The target is a bacterial addiction module antitoxin.

Target sequence: MEKYNIELTYSAEKALFQLSKEPIQKIMAAIQSLTENPYPVGCRKLSGEDGIYRIRVGTYRIIYSIHKKEILIKILKVGHRKEIYR

Starting nanobody, numbered sequentially along the chain: EVQLQASGGGLVQAGGSLRLSCAASGRTEGIFYMAWFRQAPGKEREFVTAIMVIIGQESYTDSVKGRFTISRDNAKNTVYLEMNSLKPEDTAVYYCATAKRIRSNSYTDPKGYAYWGQGTQVTVSS

The two are predicted to dock like this:
Amino acid sequence: MEKYNIELTYSAEKALFQLSKEPIQKIMAAIQSLTENPYPVGCRKLSGEDGIYRIRVGTYRIIYSIHKKEILIKILKVGHRKEIYR
Amino acid sequence: EVQLQASGGGLVQAGGSLRLSCAASGRTEGIFYMAWFRQAPGKEREFVTAIMVIIGQESYTDSVKGRFTISRDNAKNTVYLEMNSLKPEDTAVYYCATAKRIRSNSYTDPKGYAYWGQGTQVTVSS
Repeated sequence: MEKYNIELTYSAEKALFQLSKEPIQKIMAAIQSLTENPYPVGCRKLSGEDGIYRIRVGTYRIIYSIHKKEILIKILKVGHRKEIYR
Repeated sequence: EVQLQASGGGLVQAGGSLRLSCAASGRTEGIFYMAWFRQAPGKEREFVTAIMVIIGQESYTDSVKGRFTISRDNAKNTVYLEMNSLKPEDTAVYYCATAKRIRSNSYTDPKGYAYWGQGTQVTVSS
């Protein structure tokens, strides 16, 4: 099983640093788990050709893209479920 | 794109203490790990310690546990290494390094770090 590398976009990093400690820890644990499994139970595909997915962590959502050739996941957006699509 | 400046090395007697610092500048967004490695003459570069920036999780090689402490100043993008109870075998050039990618259990591998400082010499006399 290939292990993916994970990068954060600038936007995702800024969103993480604005959160309190407890959500950050849970969200980072979920992000790190993507290195082992980019398609965890409950992930949802958002865009077909771009390979964009979403996972849930409590009331938060993490939007990410999978780049299979580079074995790379980019964390595109992190936010509360009510605001992540704005 | 990331520049690292390591400082604080010097000459100290065995049992003494030193504090190293490593300041990151340039495009510092997305740094996941900041780490210290060291290299003694004629030896391979070896892992000393790392901190995962966002959550503050610290990891240490066994030979320095209880003697060395890594810490980070989030406001200054600076990591520190407090070295206590120094021994002659700690003598080395100490390098700081950063990684912008997460890989499971790869933080001890120098190849996982894209950006390196110039190093600072630590010499511990008996």

All structures and changes in binding described here come from computation, not from measurement.

## Candidate 1

The binder's Arg101, in CDR3, lies against the target's Asn5 and forms a salt bridge with Glu7. Determine whether predicted binding rises after R101H, relative to the parent sequence (the best design so far).

Result: No, it falls. The candidate cannot be placed on the target with confidence. Histidine is shorter and mostly uncharged, so it may reach this target strand less well.

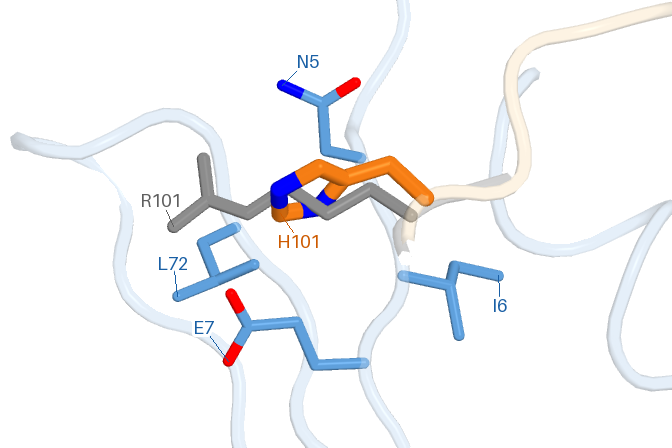
R101H near the target's Asn5, Ile6, Glu7 and Leu72, with the old side chain gray, the new one orange and target residues blue. Here and below, any dashes link polar atoms that lie close in one sampled model; the discussion ignores those that don't recur across predictions.

## Candidate 2

The binder's Val53, in CDR2, only grazes the target's Phe17. Does V53G strengthen the predicted hold on the target?

Result: No, predicted binding gets weaker, and no reliable pose emerges. So light a contact explains little, but glycine may loosen the loop carrying the binder's Ile54 and Ile55.

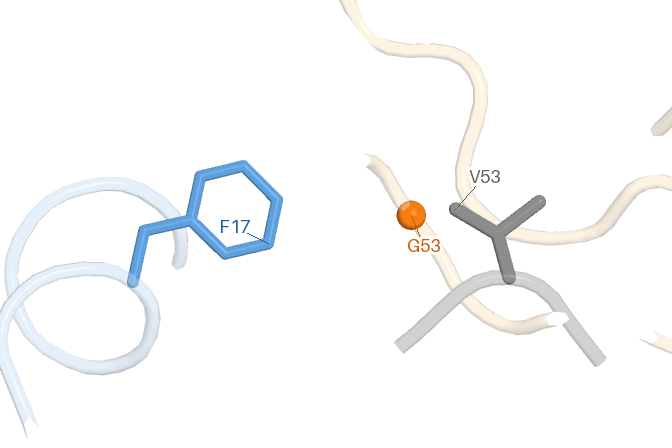
V53G beside the target's Phe17.

## Candidate 3

Consider M52K, which replaces a CDR2 methionine resting against the target's Gln32. Does it raise, lower or preserve predicted binding?

Result: It lowers it, leaving the binding geometry uncertain. A positive charge may be hard to accommodate against this partly nonpolar face of the target helix.

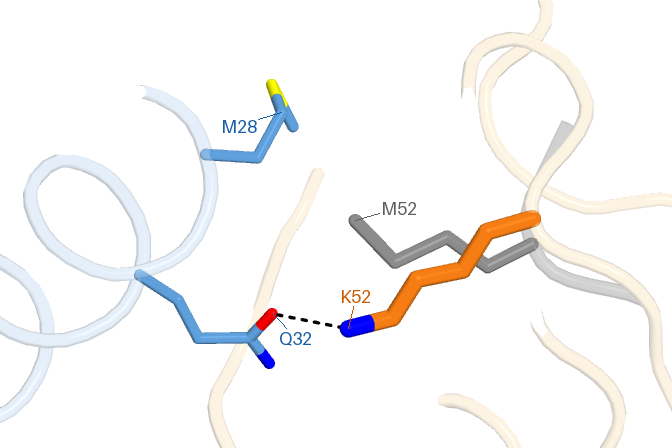
M52K with the target's Met28 and Gln32.

## Candidate 4

This candidate combines T28N, I31L and Y33D in CDR1 with V53L in CDR2. The binder's Thr28 has no consistent target contact, while its Ile31, Tyr33 and Val53 brush the target's Glu13, Gln32 and Phe17, respectively. True or false: the candidate is predicted to bind less well than the parent sequence.

Result: True, and no dependable complex is modelled. Exchanging an aromatic ring for a small acid is the most drastic change chemically, but no single replacement can be blamed.

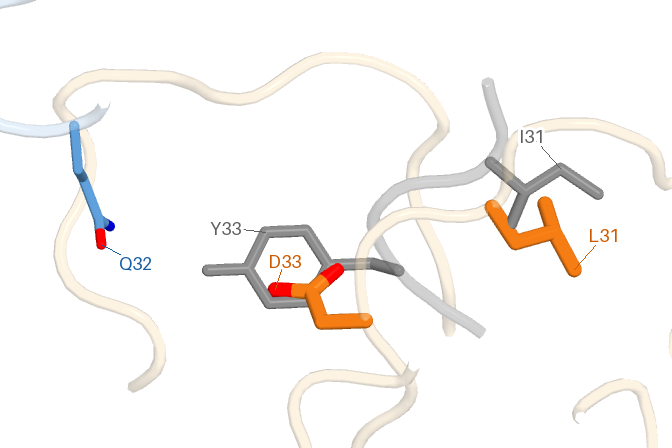
I31L and Y33D, shown with the target's Gln32.

## Candidate 5

The binder's Arg103, in CDR3, sits against the target's Asn5 and hydrogen-bonds to it. Quick sanity check on R103T: predicted gain, loss or wash?

Result: A wash, so the parent sequence stays. Thr103 only skims the target's Asn5, Gln32 and Thr35. The binder's Ile102 gains contact with target Ile6, while its Phe32 loses Leu8, its Ile55 loses Met28 and its Ser104 no longer bonds to Glu36. The arginine appears dispensable.

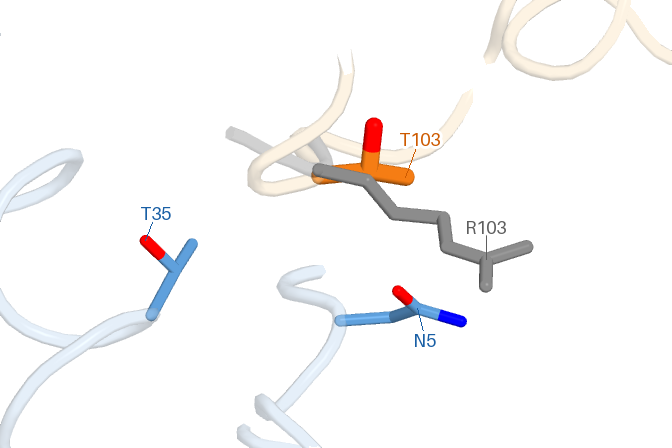
R103T near the target's Asn5 and Thr35.

## Candidate 6

The binder's Lys100, in CDR3, makes glancing contact with the target's Ile6 and Glu7. Determine whether predicted binding rises after K100N.

Result: No, it falls, with no trustworthy pose. Lysine may offer a loose attraction to the acidic Glu7 or help shape CDR3, though its slight contacts cannot settle the matter.

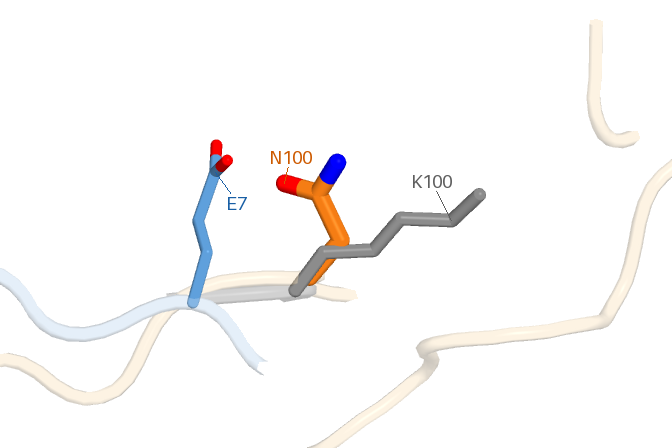
K100N beside the target's Glu7.

## Candidate 7

The binder's Tyr33, in CDR1, lightly touches the target's Gln32. Does Y33H strengthen the predicted interaction?

Result: No, predicted binding gets weaker, and the binder's placement is unclear. Both candidates lacking this tyrosine have fared worse, so its large ring may support the surrounding loops.

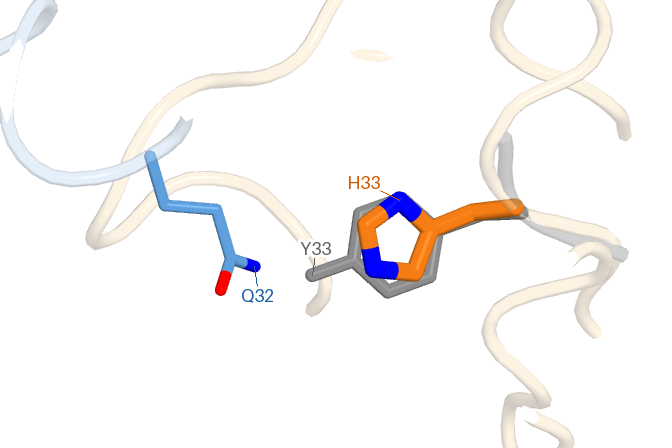
Y33H beside the target's Gln32.

## Candidate 8

Consider E29S, which replaces a CDR1 glutamate lying against the target's Tyr10. Does it raise, lower or preserve predicted binding?

Result: It raises it, and E29S joins the parent sequence. Ser29 just brushes the target's Tyr10 and Glu13. The binder's Phe32 and Ile102 both gain contact with target Ile6, although its Arg103 loses the hydrogen bond to Asn5. Removing a negative charge near Glu13 plausibly eases repulsion and lets the loops settle against the strand.

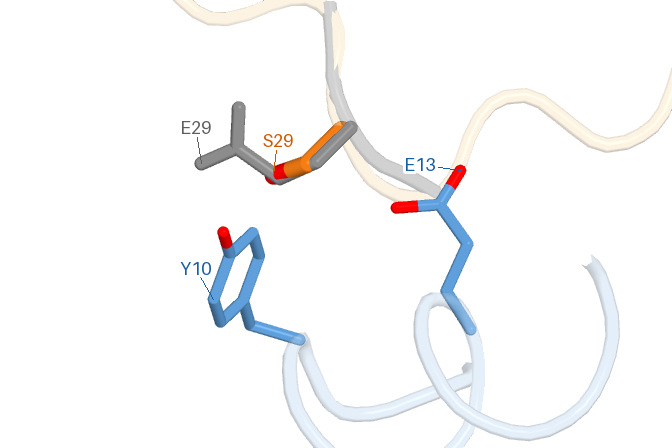
E29S with the target's Tyr10 and Glu13.

## Candidate 9

The binder's Ile55, in CDR2, nestles against Ile24, Gln25 and Met28 on a target helix. True or false: with I55V, the binder is predicted to bind less well than the parent sequence.

Result: False; it is expected to bind about as well, and the replacement is not kept. Val55 retains only the contact with target Met28, which suggests that a smaller branched side chain is enough here.

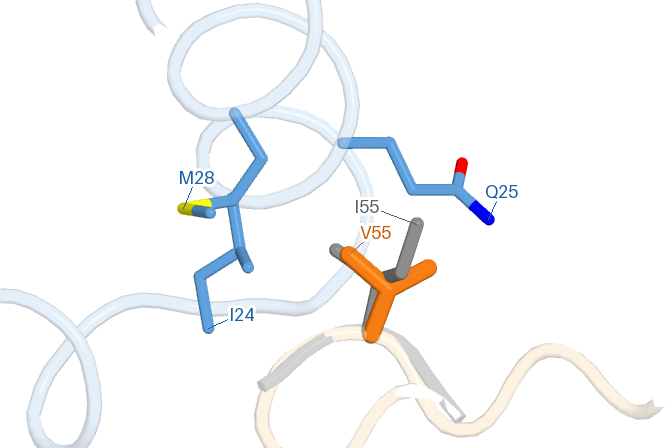
I55V against the target's Ile24, Gln25 and Met28.

## Candidate 10

The binder's Arg101 now contacts the target's Leu72 as well as Asn5 and its salt-bridge partner, Glu7. Quick sanity check on R101K: predicted gain, loss or wash?

Result: A loss. Lys101 keeps the salt bridge and the Asn5 contact but misses Leu72. The binder's Phe32 loses target Ile6 and Glu7, while its Ile54 picks up Ile24. Charge alone is evidently insufficient, and arginine's broad, flat tip may cover the strand better.

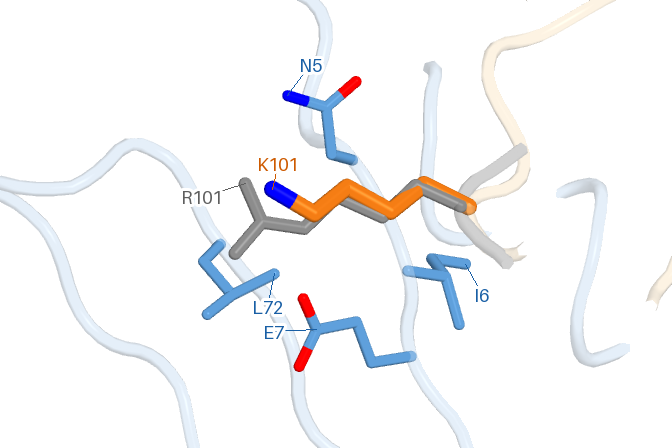
R101K near the target's Asn5, Ile6, Glu7 and Leu72.

## Candidate 11

The binder's Ser104, in CDR3, hydrogen-bonds to the target's Glu36. Determine whether predicted binding rises after S104I.

Result: No, it falls sharply, and no credible pose is found. The hydroxyl is gone, but the larger problem may be fitting a bulky, branched side chain beside the target helix.

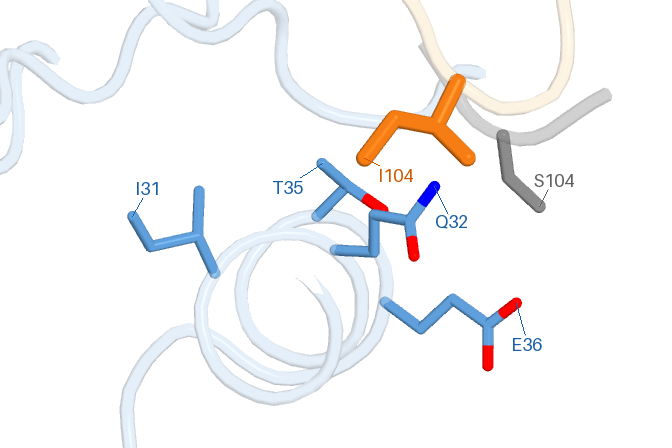
S104I with the target's Ile31, Gln32, Thr35 and Glu36.

## Candidate 12

The binder's Ile102, in CDR3, forms a backbone-to-backbone hydrogen bond with the target's Ile6 and presses against Ile6 and Gln32. Does I102T strengthen the predicted hold?

Result: No, predicted binding gets weaker. Thr102 keeps the backbone bond but loses the packing. The binder's Ile54 gains target Ile24 and its Arg103 regains the bond to Asn5, without making up the difference. Threonine is probably too small and polar for this space between strand and helix.

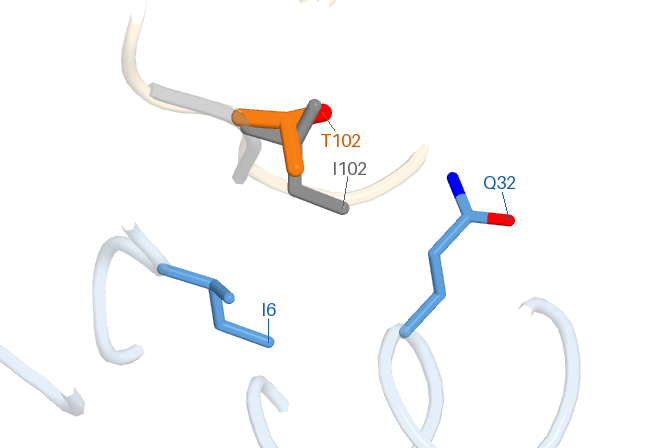
I102T with the target's Ile6 and Gln32.

## Candidate 13

Consider R101L, which replaces the binder arginine that spans the target's Asn5, Glu7 and Leu72. Does it raise, lower or preserve predicted binding?

Result: It lowers it greatly, and the pose becomes unreliable. Leucine has neither arginine's reach nor a polar tip, and so probably suits the surface around Glu7 poorly.

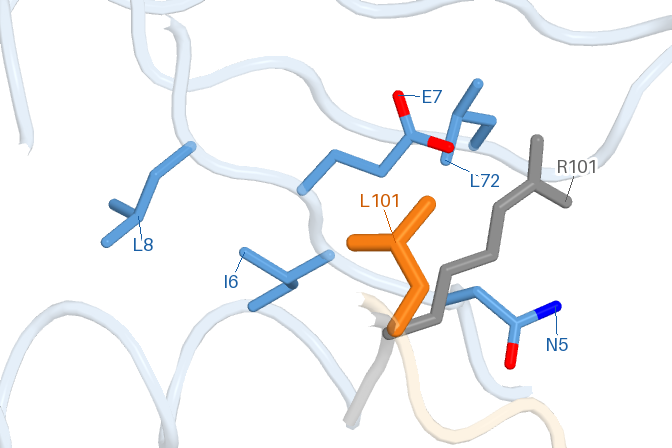
R101L, superimposed on the parent's pose, with the target's Asn5, Ile6, Glu7, Leu8 and Leu72.

## Candidate 14

The binder's Ile102 still pairs its backbone with the target's Ile6 and fits against Ile6 and Gln32. True or false: with I102L, the binder is predicted to bind less well than the parent sequence.

Result: False; predicted binding improves, and I102L is carried forward. Leu102 keeps the backbone bond and the Gln32 contact but no longer packs against Ile6. The binder's Met52 also loses target Gln32, and its Arg101 loses Leu72. These contacts do not explain the gain, though leucine's different branching may fit with less strain.

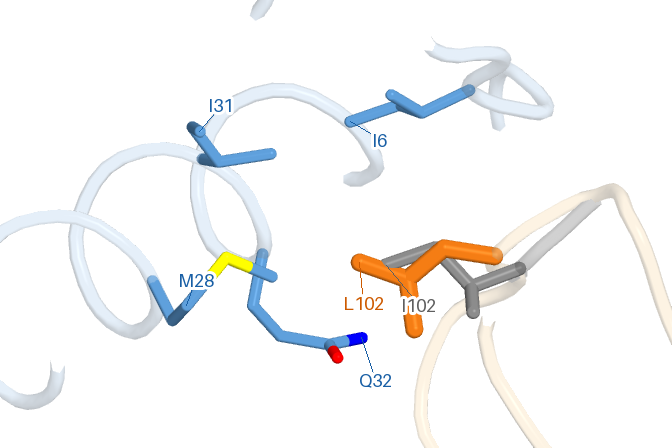
I102L among the target's Ile6, Met28, Ile31 and Gln32.

## Candidate 15

The binder's Gly30, in CDR1, hydrogen-bonds through its backbone to the target's Glu13. Quick sanity check on G30S: predicted gain, loss or wash?

Result: A large loss, with no convincing placement on the target. Even a small side chain may crowd this close approach, or the loop may need a backbone shape that only glycine adopts easily.

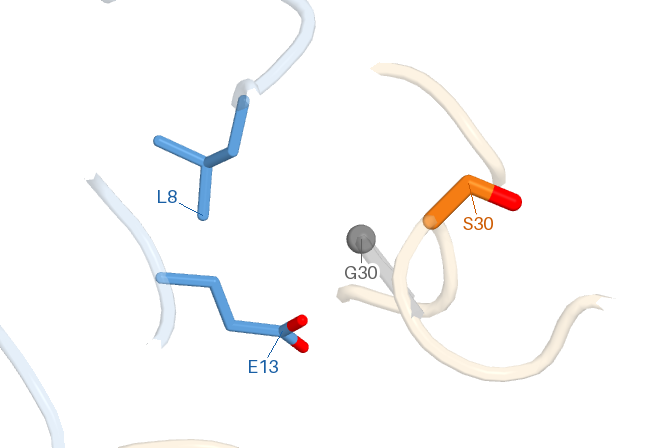
G30S, overlaid on the parent's pose, with the target's Leu8 and Glu13.

## Candidate 16

The binder's Met52 now leans on the target's Met28. Determine whether predicted binding rises after M52Q.

Result: Yes, it rises, and M52Q enters the parent sequence. Gln52 only grazes Met28. The binder's Leu102 gains target Ile6 and Ile31, while its Ile54 loses Phe17. The benefit may be indirect, with glutamine letting Leu102 sit deeper while avoiding the charge that lysine brought.

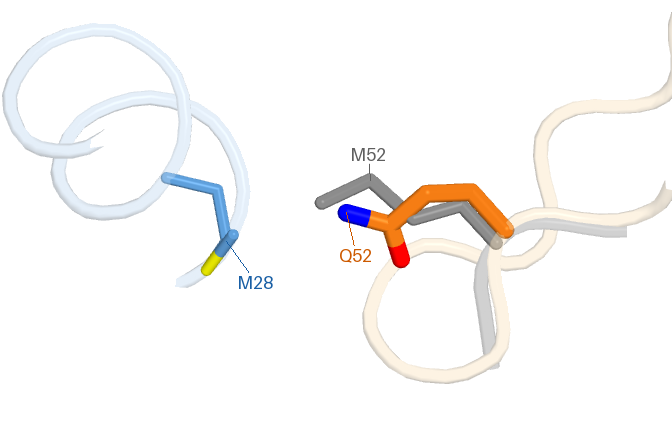
M52Q beside the target's Met28.

## Candidate 17

This candidate combines I55T in CDR2 with R101Y, R103T and S104A in CDR3. In the parent, Ile55 contacts the target's Ile24, Gln25 and Met28, and Arg101 contacts Asn5 and forms the salt bridge with Glu7. The binder's Arg103 touches Asn5 and makes a backbone hydrogen bond to Gln32, and its Ser104 bonds to Glu36. Does the combination strengthen predicted binding?

Result: Yes, it does, and all four replacements are kept. Thr55 preserves the helix contacts and Thr103 the backbone bond. Tyr101 gives up the salt bridge and lies across the target's Ile6, Glu7 and Leu72, while Ala104 trades the Glu36 bond for contact with Lys3. The binder's Ile54 gains target Leu16, and its Phe32 loses Glu7.

Tyrosine's flat ring and polar tip may cover the strand as arginine did, and alanine avoids isoleucine's bulk. Still, no replacement can be credited individually; only R103T has been tried alone, in an earlier parent, with little predicted effect.

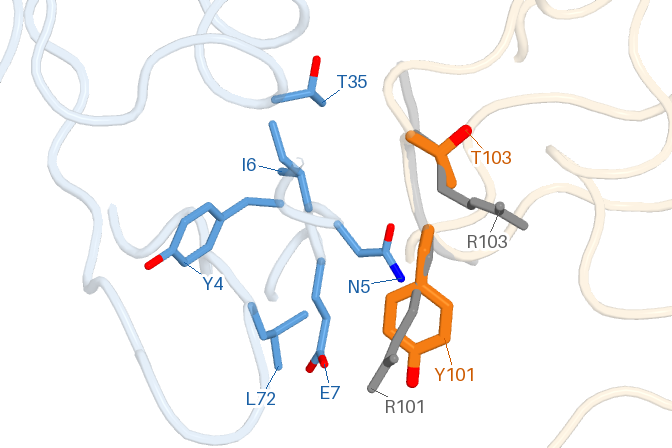
R101Y and R103T with the target's Tyr4, Asn5, Ile6, Glu7, Thr35 and Leu72.

## Candidate 18

Consider F32L, which replaces a CDR1 phenylalanine nestled among the target's Ile6, Leu8 and Met28. Does it raise, lower or preserve predicted binding?

Result: It lowers it, so Phe32 stays. Leu32 reaches only target Leu8, and a new contact between the binder's Tyr101 and target Asn5 does not compensate. The larger ring is probably needed to span strand and helix.

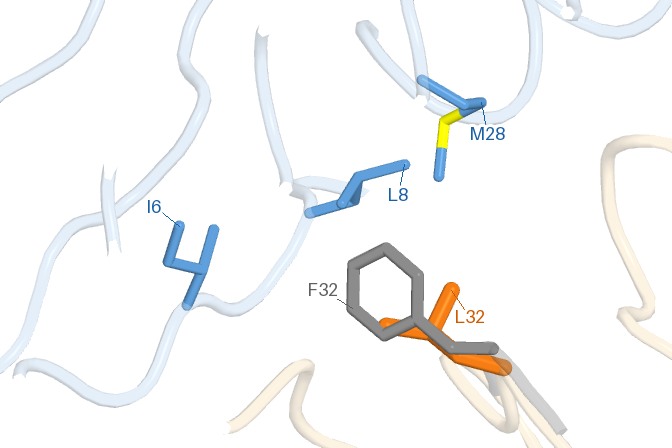
F32L with the target's Ile6, Leu8 and Met28.

## What the predictions favor

The best design overall is candidate 17, carrying E29S, M52Q, I55T, R101Y, I102L, R103T and S104A. It is predicted to bind far better than the starting nanobody, and its interface is modelled with confidence.

Final sequence: EVQLQASGGGLVQAGGSLRLSCAASGRTSGIFYMAWFRQAPGKEREFVTAIQVITGQESYTDSVKGRFTISRDNAKNTVYLEMNSLKPEDTAVYYCATAKYLTANSYTDPKGYAYWGQGTQVTVSS

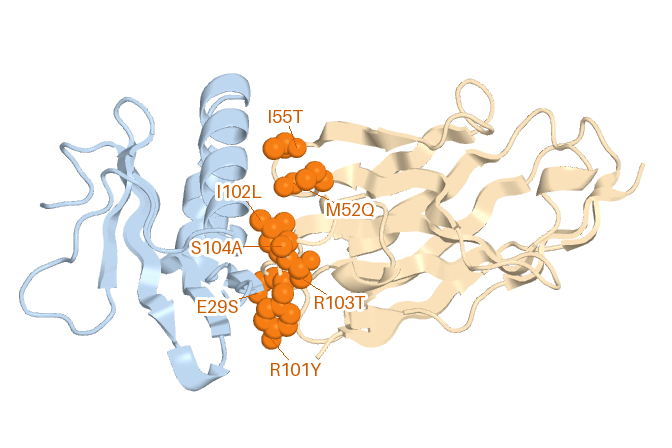
The whole final complex, with the target pale blue, the binder pale orange and the side chains that differ from the start as orange spheres.

The predictions favor a nonpolar core filling the space between the target's strand and helices. The binder's Phe32 supplies a large ring against target Ile6, Leu8 and Met28; Ile54 covers Leu8, Leu16, Phe17 and Met28; and Leu102 meets Ile6, Ile31 and Gln32. Backbone hydrogen bonds secure this core, from the binder's Gly30, Leu102 and Thr103 to the target's Glu13, Ile6 and Gln32, respectively.

At binder position 101, the models prefer a long side chain with a flat, polar end over target Glu7 and Leu72, and the salt bridge appears optional. They favor serine over an acid at 29, neutral glutamine at 52 and a small residue at 104. Position 55 accepts modest branched side chains, and position 103 tolerates threonine.

The changes to avoid, by these predictions, are above all a side chain at binder position 30, bulk at 104 and leucine at 101. Histidine or lysine at 101, lysine at 52 and smaller residues at 32 or 102 are also disfavored. The binder's Tyr33, Val53 and Lys100 seem worth keeping despite their light contact with the target.